# Tuning a nanobody against a DUF1828 protein

The target is a DUF1828 domain-containing protein, or possibly one domain of it: MKKDEIELLGQAIGNYVAKSTKTIWVDKKTMQIATMMIDAYGDTVYVWVEEDGDHCRVSDGGRILFKLDPNEEDHELNETAEEIAVGSGYEFDEDHFEIYVDVDQQNLAQAVMKLAQLQVAISYLG

The starting binder is a nanobody: QVQLVESGGGPVEAGGSLRLSCAASGRTDMIGIMAWFRQAPGKEREFLSVLSWWNGRTSIADSVKGRFTMSRDPAKITVYLQMNGLKPEDTAVYYCAAGWNPYISPDSSEDSYNDWGQGTQVTVSS

Here is the predicted structure of the unmutated complex.
């Protein structure tokens, strides 16, 4: 493969990700992002972004832990998910089982994609 | 296509209490929020309360705050509206609604909800 063809493949992969990502406003300050990622249930992984001035909260809405343990009965599962999230630099809301991080706009895309990856990883705990 | 069935309505004396239930069935994997509305004769439908399905957060309209409480039972795929200190002006048909996104629409209007129940009548006598 020629050097130029390798670089074109990298751009093609990036374009595929862009085309596979859907973004919509769900209210005045909150975006929903349908990522290209698929979790262990075969479901599209979603991320929500709430704007608050110069900062954004990037959140999973509590969805992945609800899918795994809707009745909040498996404490070890929840502890493992928290350890994975915190170890990746995310916050974990113990009362609402929500994984989130607050970032500035420069880091928004990376935070969205990393949270999508976290949801996939956590989905396989079940 | 989420089917919603309200129950628990009926006649009640002023100062009394009622607990409304709304059981969901069908595509329940499509539920991200559930809400209660009511409509008195000759009036527009009024938002009362919303619950974020996956994380359990709730919001209550100011007009009923302190008297009405919303809760859920994930195992029964059911939400409840506990109504205390009922007044004749609470007389209305009470509706349950469900939508996809876990966040409240900017206007908390009917447009935020994809599926609606048939309603249950609450009649408060003086």
């Amino acid at each position: 493969m020629k050097k130029d063809e390798i670089e074109l493949l990298g751009q093609a992969i990036g374009n595929y990700v862009a085309k596979s990502t859907k973004t919509i406003w769900v209210d005045k300050k909150t975006m929903q992002i349908a990522t290209m990622m698929i979790d262990a249930y075969g479901d599209t992984v979603y991320v929500w972004v709430e704007e608050d001035g110069d900062h954004c909260r990037v959140s999973d809405g509590g969805r992945i832990l609800f899918k795994l343990d809707p009745n909040e009965e498996d404490h070890e599962l929840n502890e493992t998910a928290e350890e994975i999230a915190v170890g990746s630099g995310y916050e974990f809301d113990e009362d609402h089982f929500e994984i989130y991080v607050d970032v500035d706009q420069q880091n928004l895309a990376q935070a969205v994609m990393k949270l999508a990856q976290l949801q996939v990883a956590i989905s396989y705990l079940g | 296509q989420v089917q919603l069935v309200e129950s628990g309505g009926g006649p009640v004396e002023a100062g009394g209490s009622l607990r409304l239930s709304c059981a969901a069935s069908g595509r329940t994997d499509m539920i991200g929020i559930m809400a209660w509305f009511r409509q008195a004769p000759g009036k527009e439908r009024e938002f009362l309360s919303v619950l974020s399905w996956w994380n359990g957060r709730t919001s209550i309209a100011d007009s009923v705050k302190g008297r009405f409480t919303m809760s859920r039972d994930p195992a029964k795929i059911t939400v409840y509206l506990q109504m205390n200190g009922l007044k004749p002006e609470d007389t209305a048909v009470y509706y349950c609604a469900a939508g996809w996104n876990p966040y409240i629409s900017p206007d908390s209007s009917e447009d935020s909800y994809n599926d609606w129940g048939q309603g249950t009548q609450v009649t408060v006598s003086s």

The target site combines strands carrying aromatic Tyr46 and Trp48, a helical patch at Arg63 and Phe66, and loops bearing Gly61, Gly62 and His96. It also includes acidic Asp27, Glu50, Glu72, Asp93 and Glu98. The nanobody engages it mainly through its CDR2 and CDR3 loops.

Every structure and binding effect here is computed by a predictive model, not measured. Numbering runs sequentially along each chain. Each trial mutates the reference, meaning the best design so far.

## Trial 1

Problem: What does N55H/W100T/P106L do across CDR2 and CDR3?

Solution: It is predicted to be very harmful, leaving no reliable binding mode. Binder Asn55 normally hydrogen-bonds to the target's Gly61 backbone, and binder Trp100 meets target Gln32 and Tyr46. Disrupting either could explain the result.

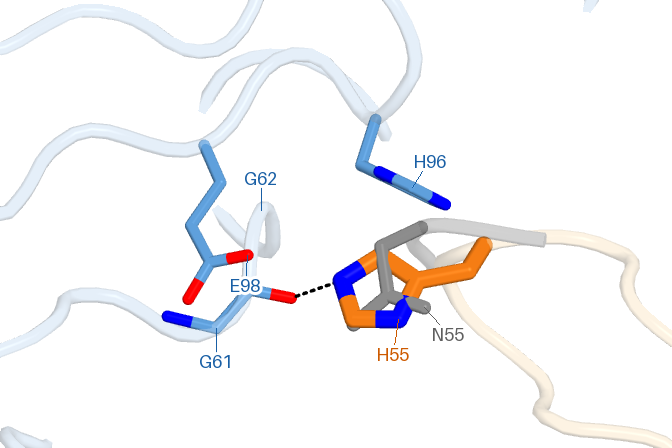
N55H near target Gly61, Gly62, His96 and Glu98, with the old side chain gray, the new orange and the target blue. Only one of the repeated predictions is pictured each time, with dashes for its possible hydrogen bonds; only those that persist from model to model count as bonds in the text.

## Trial 2

Problem: How does CDR3 respond to N101S/P102R/Y103E?

Solution: The combination is predicted to be very harmful, and placement becomes uncertain. All three original residues touch target Trp48, where two new charges may fit poorly.

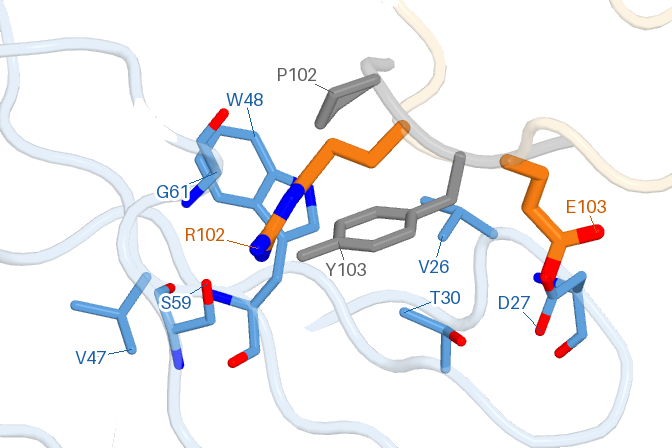
Y103E and P102R, overlaid on the reference pose, near target Thr30 and Trp48.

## Trial 3

Problem: What follows from N55S/G56K/P102I, spanning both loops?

Solution: It is predicted to be helpful and becomes the reference. Binder Lys56 gains a salt bridge to target Glu72, binder Ser55 hydrogen-bonds to target His96 instead of Gly61, and binder Ile102 covers target Gly61 as well as Trp48. The pose shifts, costing the binder's framework Arg72 its own bridge to Glu72. No single mutation can claim the gain.

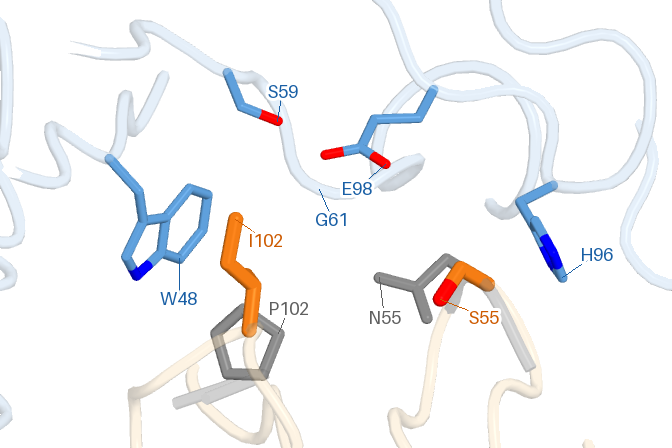
N55S and P102I near target Trp48, Gly61 and His96.

## Trial 4

Problem: How does D29G/Y103D, in CDR1 and CDR3, fare?

Solution: This pair is predicted to be very harmful, with no dependable pose. Binder Asp29 only grazes the target, but Tyr103 rests against target Thr30 and Glu50, whose charge could repel an aspartate.

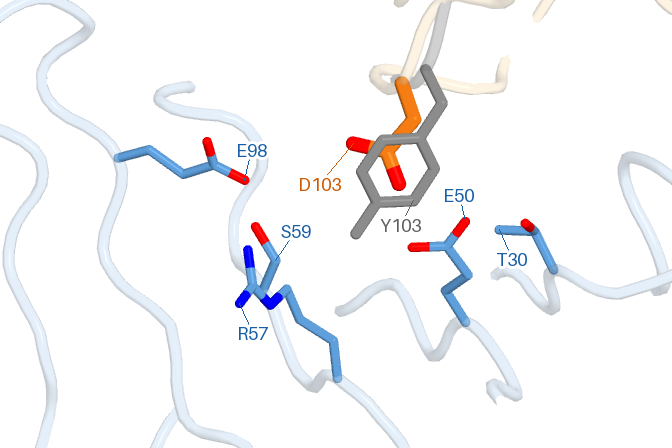
Y103D, overlaid on the reference pose, near target Thr30 and Glu50.

## Trial 5

Problem: What about Y103N alone?

Solution: Asparagine is predicted to be helpful and is carried forward. It replaces the ring's packing with hydrogen bonds to target Thr30 and Glu50. A neutral amide apparently suits this polar spot.

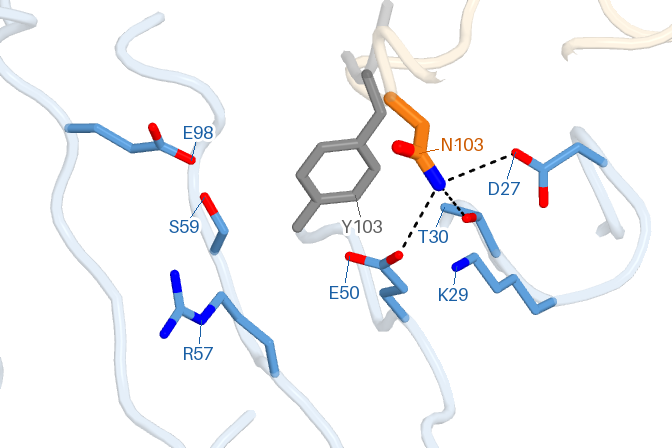
Y103N near target Thr30 and Glu50.

## Trial 6

Problem: What is the effect of R57K/I102P/S112E?

Solution: It is predicted to be harmful. In CDR2, Arg57 bridges target Asp93 and Glu98, whereas lysine bridges only Glu98. In CDR3, Glu112 approaches the like charge of target Asp27. Binder Pro102 keeps its packing partners, but nearby Trp100 loses a backbone hydrogen bond to target Trp48.

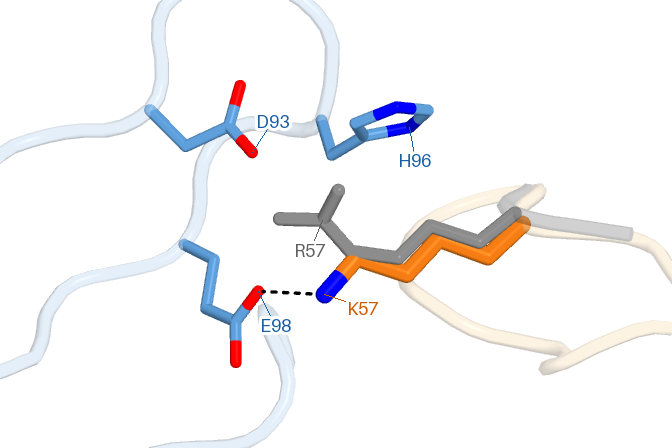
R57K near target Asp93, His96 and Glu98.

## Trial 7

Problem: Where does D29S/S55K/S112A, one mutation per CDR, lead?

Solution: The set is predicted to be very harmful, and the nanobody cannot be placed reliably. Binder Asp29 and Ser112 are peripheral, so suspicion falls on the long lysine replacing Ser55 beside target His96.

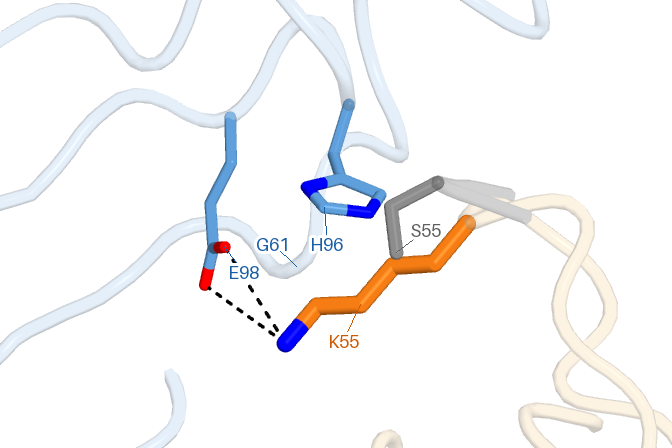
S55K near target Gly61, His96 and Glu98.

## Trial 8

Problem: What happens with D29E/W53I in CDR1 and CDR2?

Solution: Together they are predicted to be very harmful. Binder Glu29 reaches target Tyr46 but nears negatively charged Asp43. Isoleucine at binder position 53 loses most of tryptophan's contact with target Phe66. Repulsion and poorer packing may both contribute.

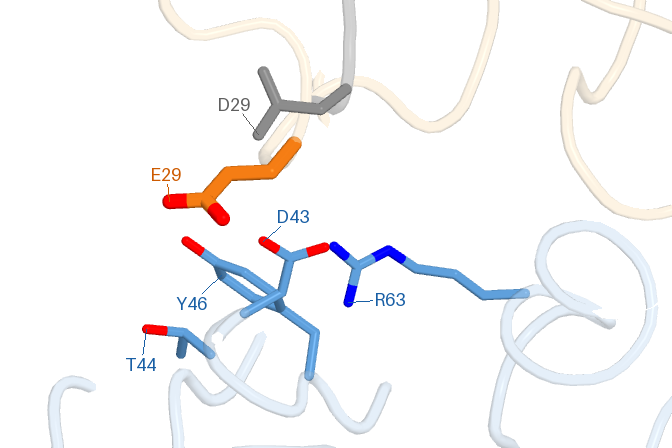
D29E near target Asp43, Tyr46 and Arg63.

## Trial 9

Problem: How does S55R/R57L/N103S compare with the reference?

Solution: It is predicted to be very harmful, yielding no trustworthy pose. Leucine cannot make binder Arg57's salt bridges, serine may fall short of binder Asn103's hydrogen-bond partners, and position 55 grows much larger. These effects cannot be separated here.

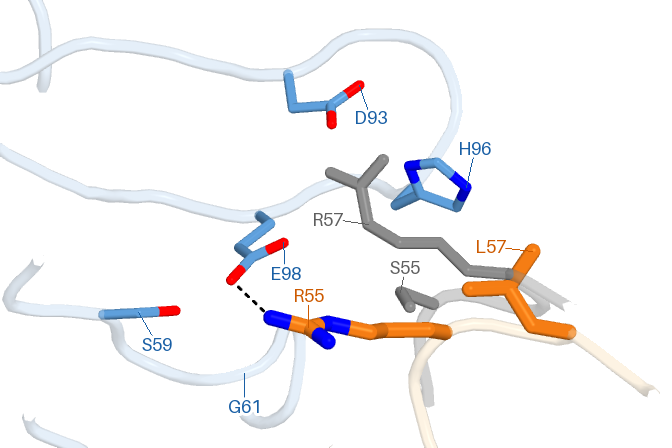
S55R and R57L near target Gly61, Asp93, His96 and Glu98.

## Trial 10

Problem: What comes of shortening two CDR3 side chains with N101S/I102V?

Solution: The pair is predicted to be helpful and joins the reference. Binder Ser101 keeps the hydrogen bond that Asn101 now makes to target Asp27 and adds packing there, while binder Val102 retains target Trp48 and Gly61. Binder Met30 and Trp100 gain contacts with target Trp48 and Val26, respectively, suggesting a closer fit.

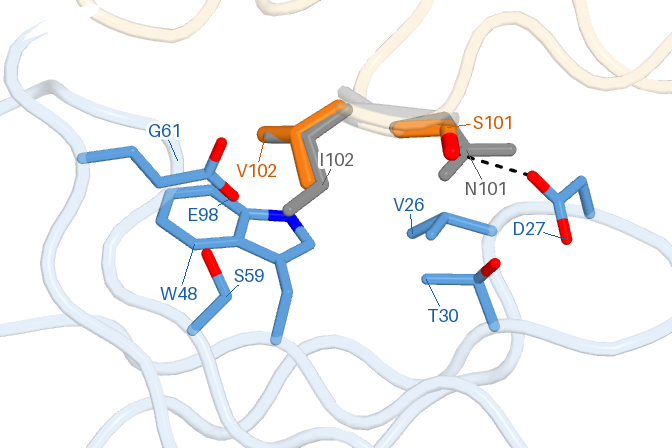
N101S and I102V near target Val26, Asp27, Trp48 and Gly61.

## Trial 11

Problem: What does W54I/N103S do?

Solution: It is predicted to be very harmful, leaving the pose unresolved. CDR2's Trp54 spans target Trp48, Gly62, Arg63 and Phe66, probably too much surface for isoleucine. Binder Asn103's remaining hydrogen bond, to target Thr30, is also at risk.

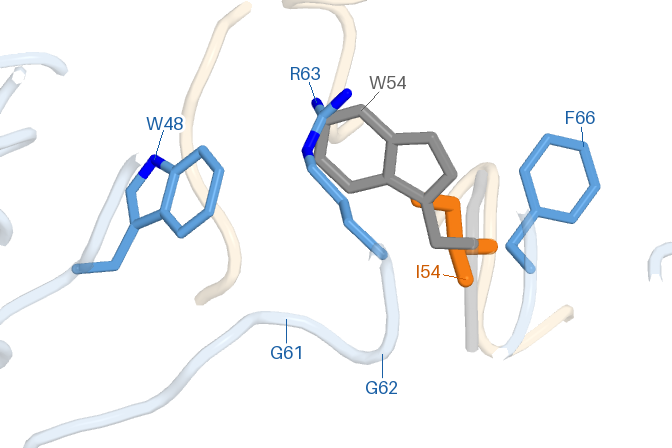
W54I near target Trp48, Gly62, Arg63 and Phe66.

## Trial 12

Problem: How does W53I behave by itself?

Solution: This mutation is predicted to be harmful. Isoleucine only brushes target Phe66, and neighbouring binder Trp54 loses target Trp48. The broad ring seems to help seat CDR2.

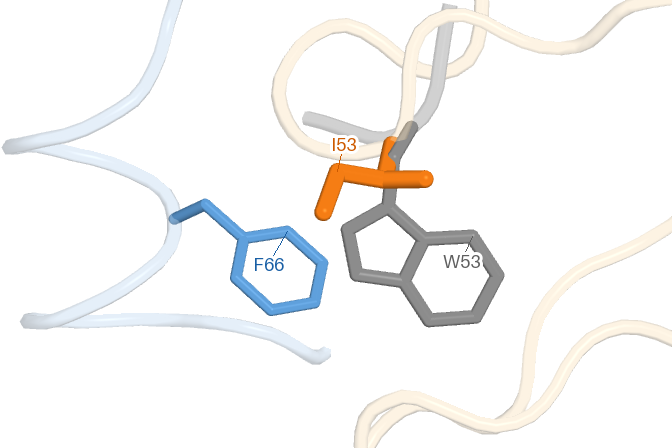
W53I beside target Phe66.

## Trial 13

Problem: What does W54H/K56N mean for CDR2?

Solution: The change is predicted to be harmful. Histidine's smaller ring keeps target Gly62, Arg63 and Phe66 but misses Trp48. Neutral asparagine gives up the salt bridge to target Glu72.

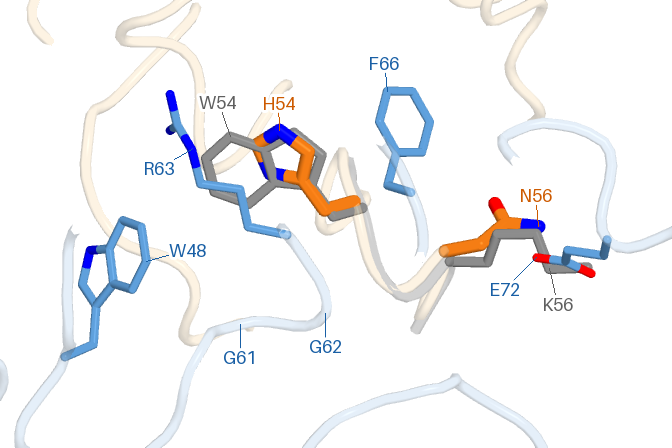
W54H and K56N near target Trp48, Phe66 and Glu72.

## Trial 14

Problem: What happens when S55H puts a ring in CDR2?

Solution: Histidine is predicted to be very harmful. It touches target Gly61, His96 and Glu98 but loses serine's backbone hydrogen bond to His96. Binder Trp53 and Met30 also lose target Phe66 and Trp48, respectively, as though the added bulk unseats them.

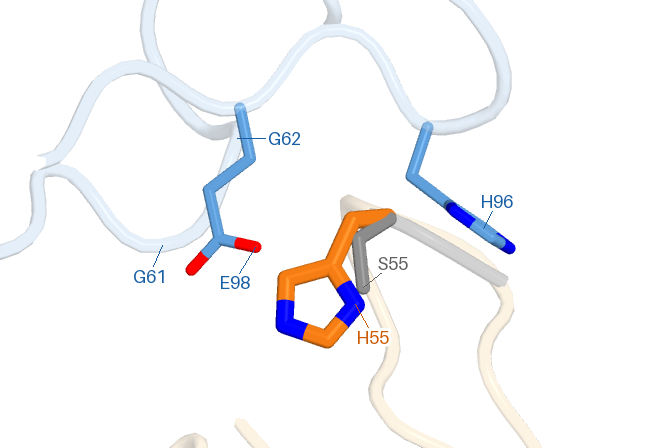
S55H near target Gly61, His96 and Glu98.

## Trial 15

Problem: And S55Q at the same position?

Solution: Glutamine is predicted to be harmful, though less so. It trades the hydrogen bond to target His96 for one to the Gly61 backbone, and binder Met30 again leaves target Trp48. A flexible chain may be easier to accommodate than a ring.

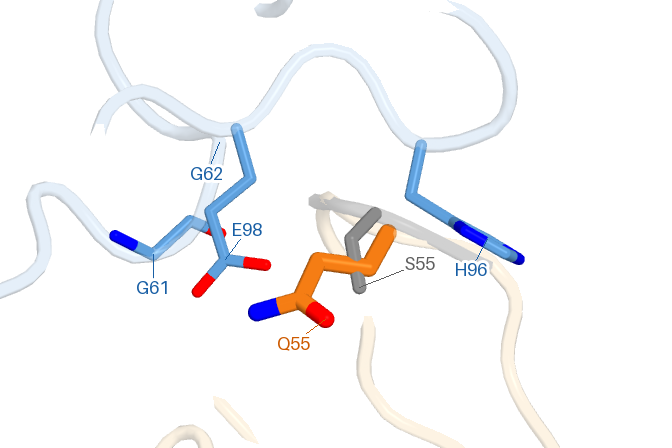
S55Q near target Gly61 and His96.

## Trial 16

Problem: How does R57Y/S101A play out?

Solution: It is predicted to be very harmful, with no convincing docking. Tyrosine lacks the charge that pairs with target Asp93 and Glu98, and alanine has no hydroxyl to offer target Asp27.

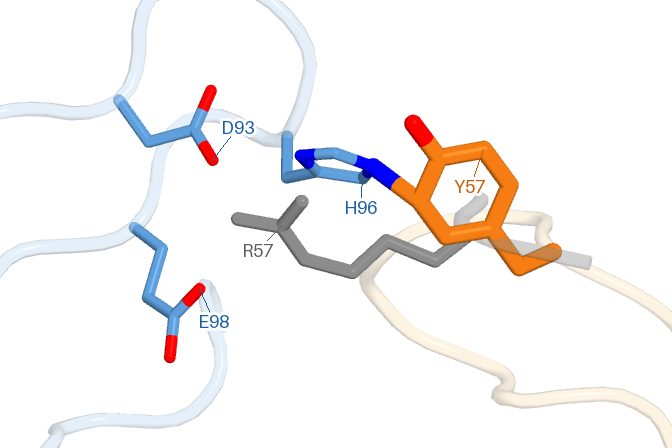
R57Y near target Asp93, His96 and Glu98.

## Trial 17

Problem: What about D107W, further along CDR3?

Solution: The swap is predicted to be harmful. Aspartate forms a salt bridge with target Lys28, while tryptophan finds no lasting contact in exchange.

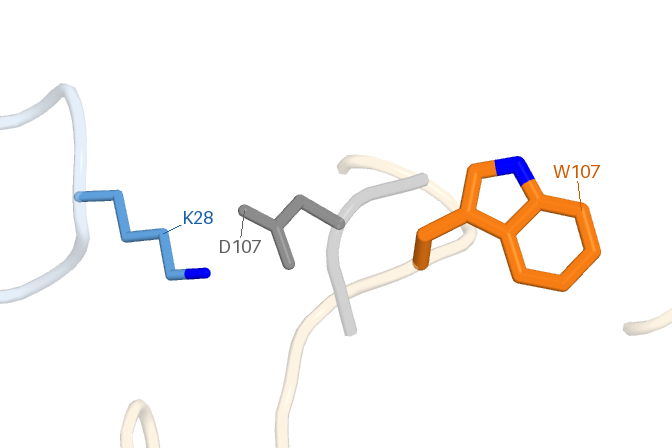
D107W near target Lys28.

## Trial 18

Problem: What does S101V do in CDR3?

Solution: Valine is predicted to be very harmful. Serine's contacts with target Val26 and Asp27 vanish, and binder Met30 and Trp100 lose packing too. A branched, nonpolar side chain appears ill suited beside this aspartate.

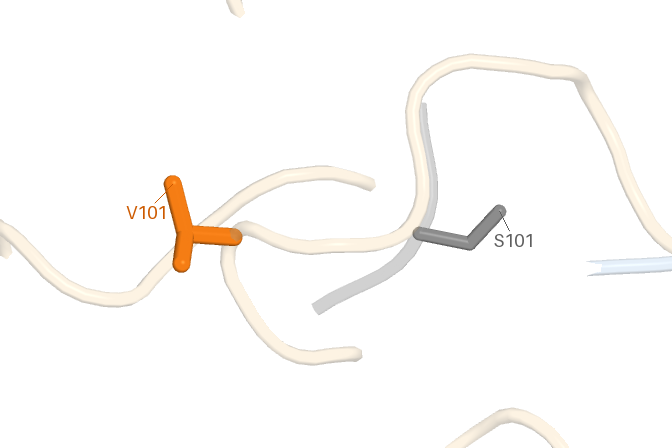
S101V, with the reference binder overlaid on the new pose.

## The resulting design

The best design comes from trial 10, carries N55S/G56K/N101S/P102V/Y103N, and is predicted to bind far better than the start, with a confidently modelled interface.

Its sequence is: QVQLVESGGGPVEAGGSLRLSCAASGRTDMIGIMAWFRQAPGKEREFLSVLSWWSKRTSIADSVKGRFTMSRDPAKITVYLQMNGLKPEDTAVYYCAAGWSVNISPDSSEDSYNDWGQGTQVTVSS

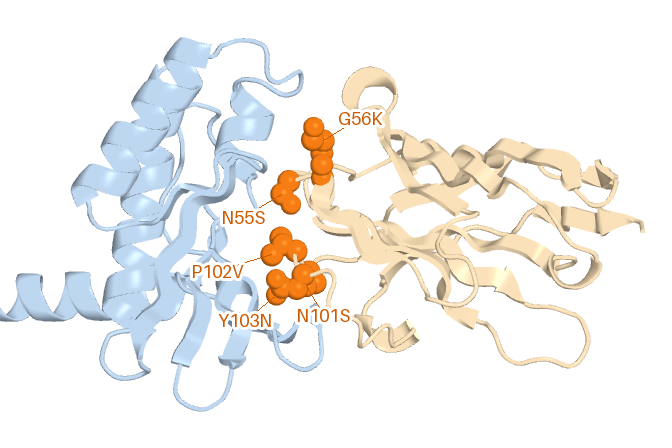
The final complex, with the target pale blue, the binder pale orange and the mutated side chains as orange spheres.

## What this target wants

The predictions favor an aromatic core: binder Trp53 against target Phe66, and binder Trp54 stretching from there to target Trp48. Binder Met30, Trp100 and Val102 add nonpolar packing along the strands.

Around that core, they favor complementary charges: binder Lys56 for target Glu72, binder Arg57 for target Asp93 and Glu98, and binder Asp107 for target Lys28. Compact, neutral, polar residues do best at binder positions 55, 101 and 103, where serine, serine and asparagine meet target His96, Asp27 and Thr30, respectively.

In the binder, the predictions argue against shrinking the CDR2 tryptophans, adding bulk at 55, placing valine at 101 or removing salt bridges. New acidic side chains near the target's acids also look unfavorable, although those were tried only alongside other mutations.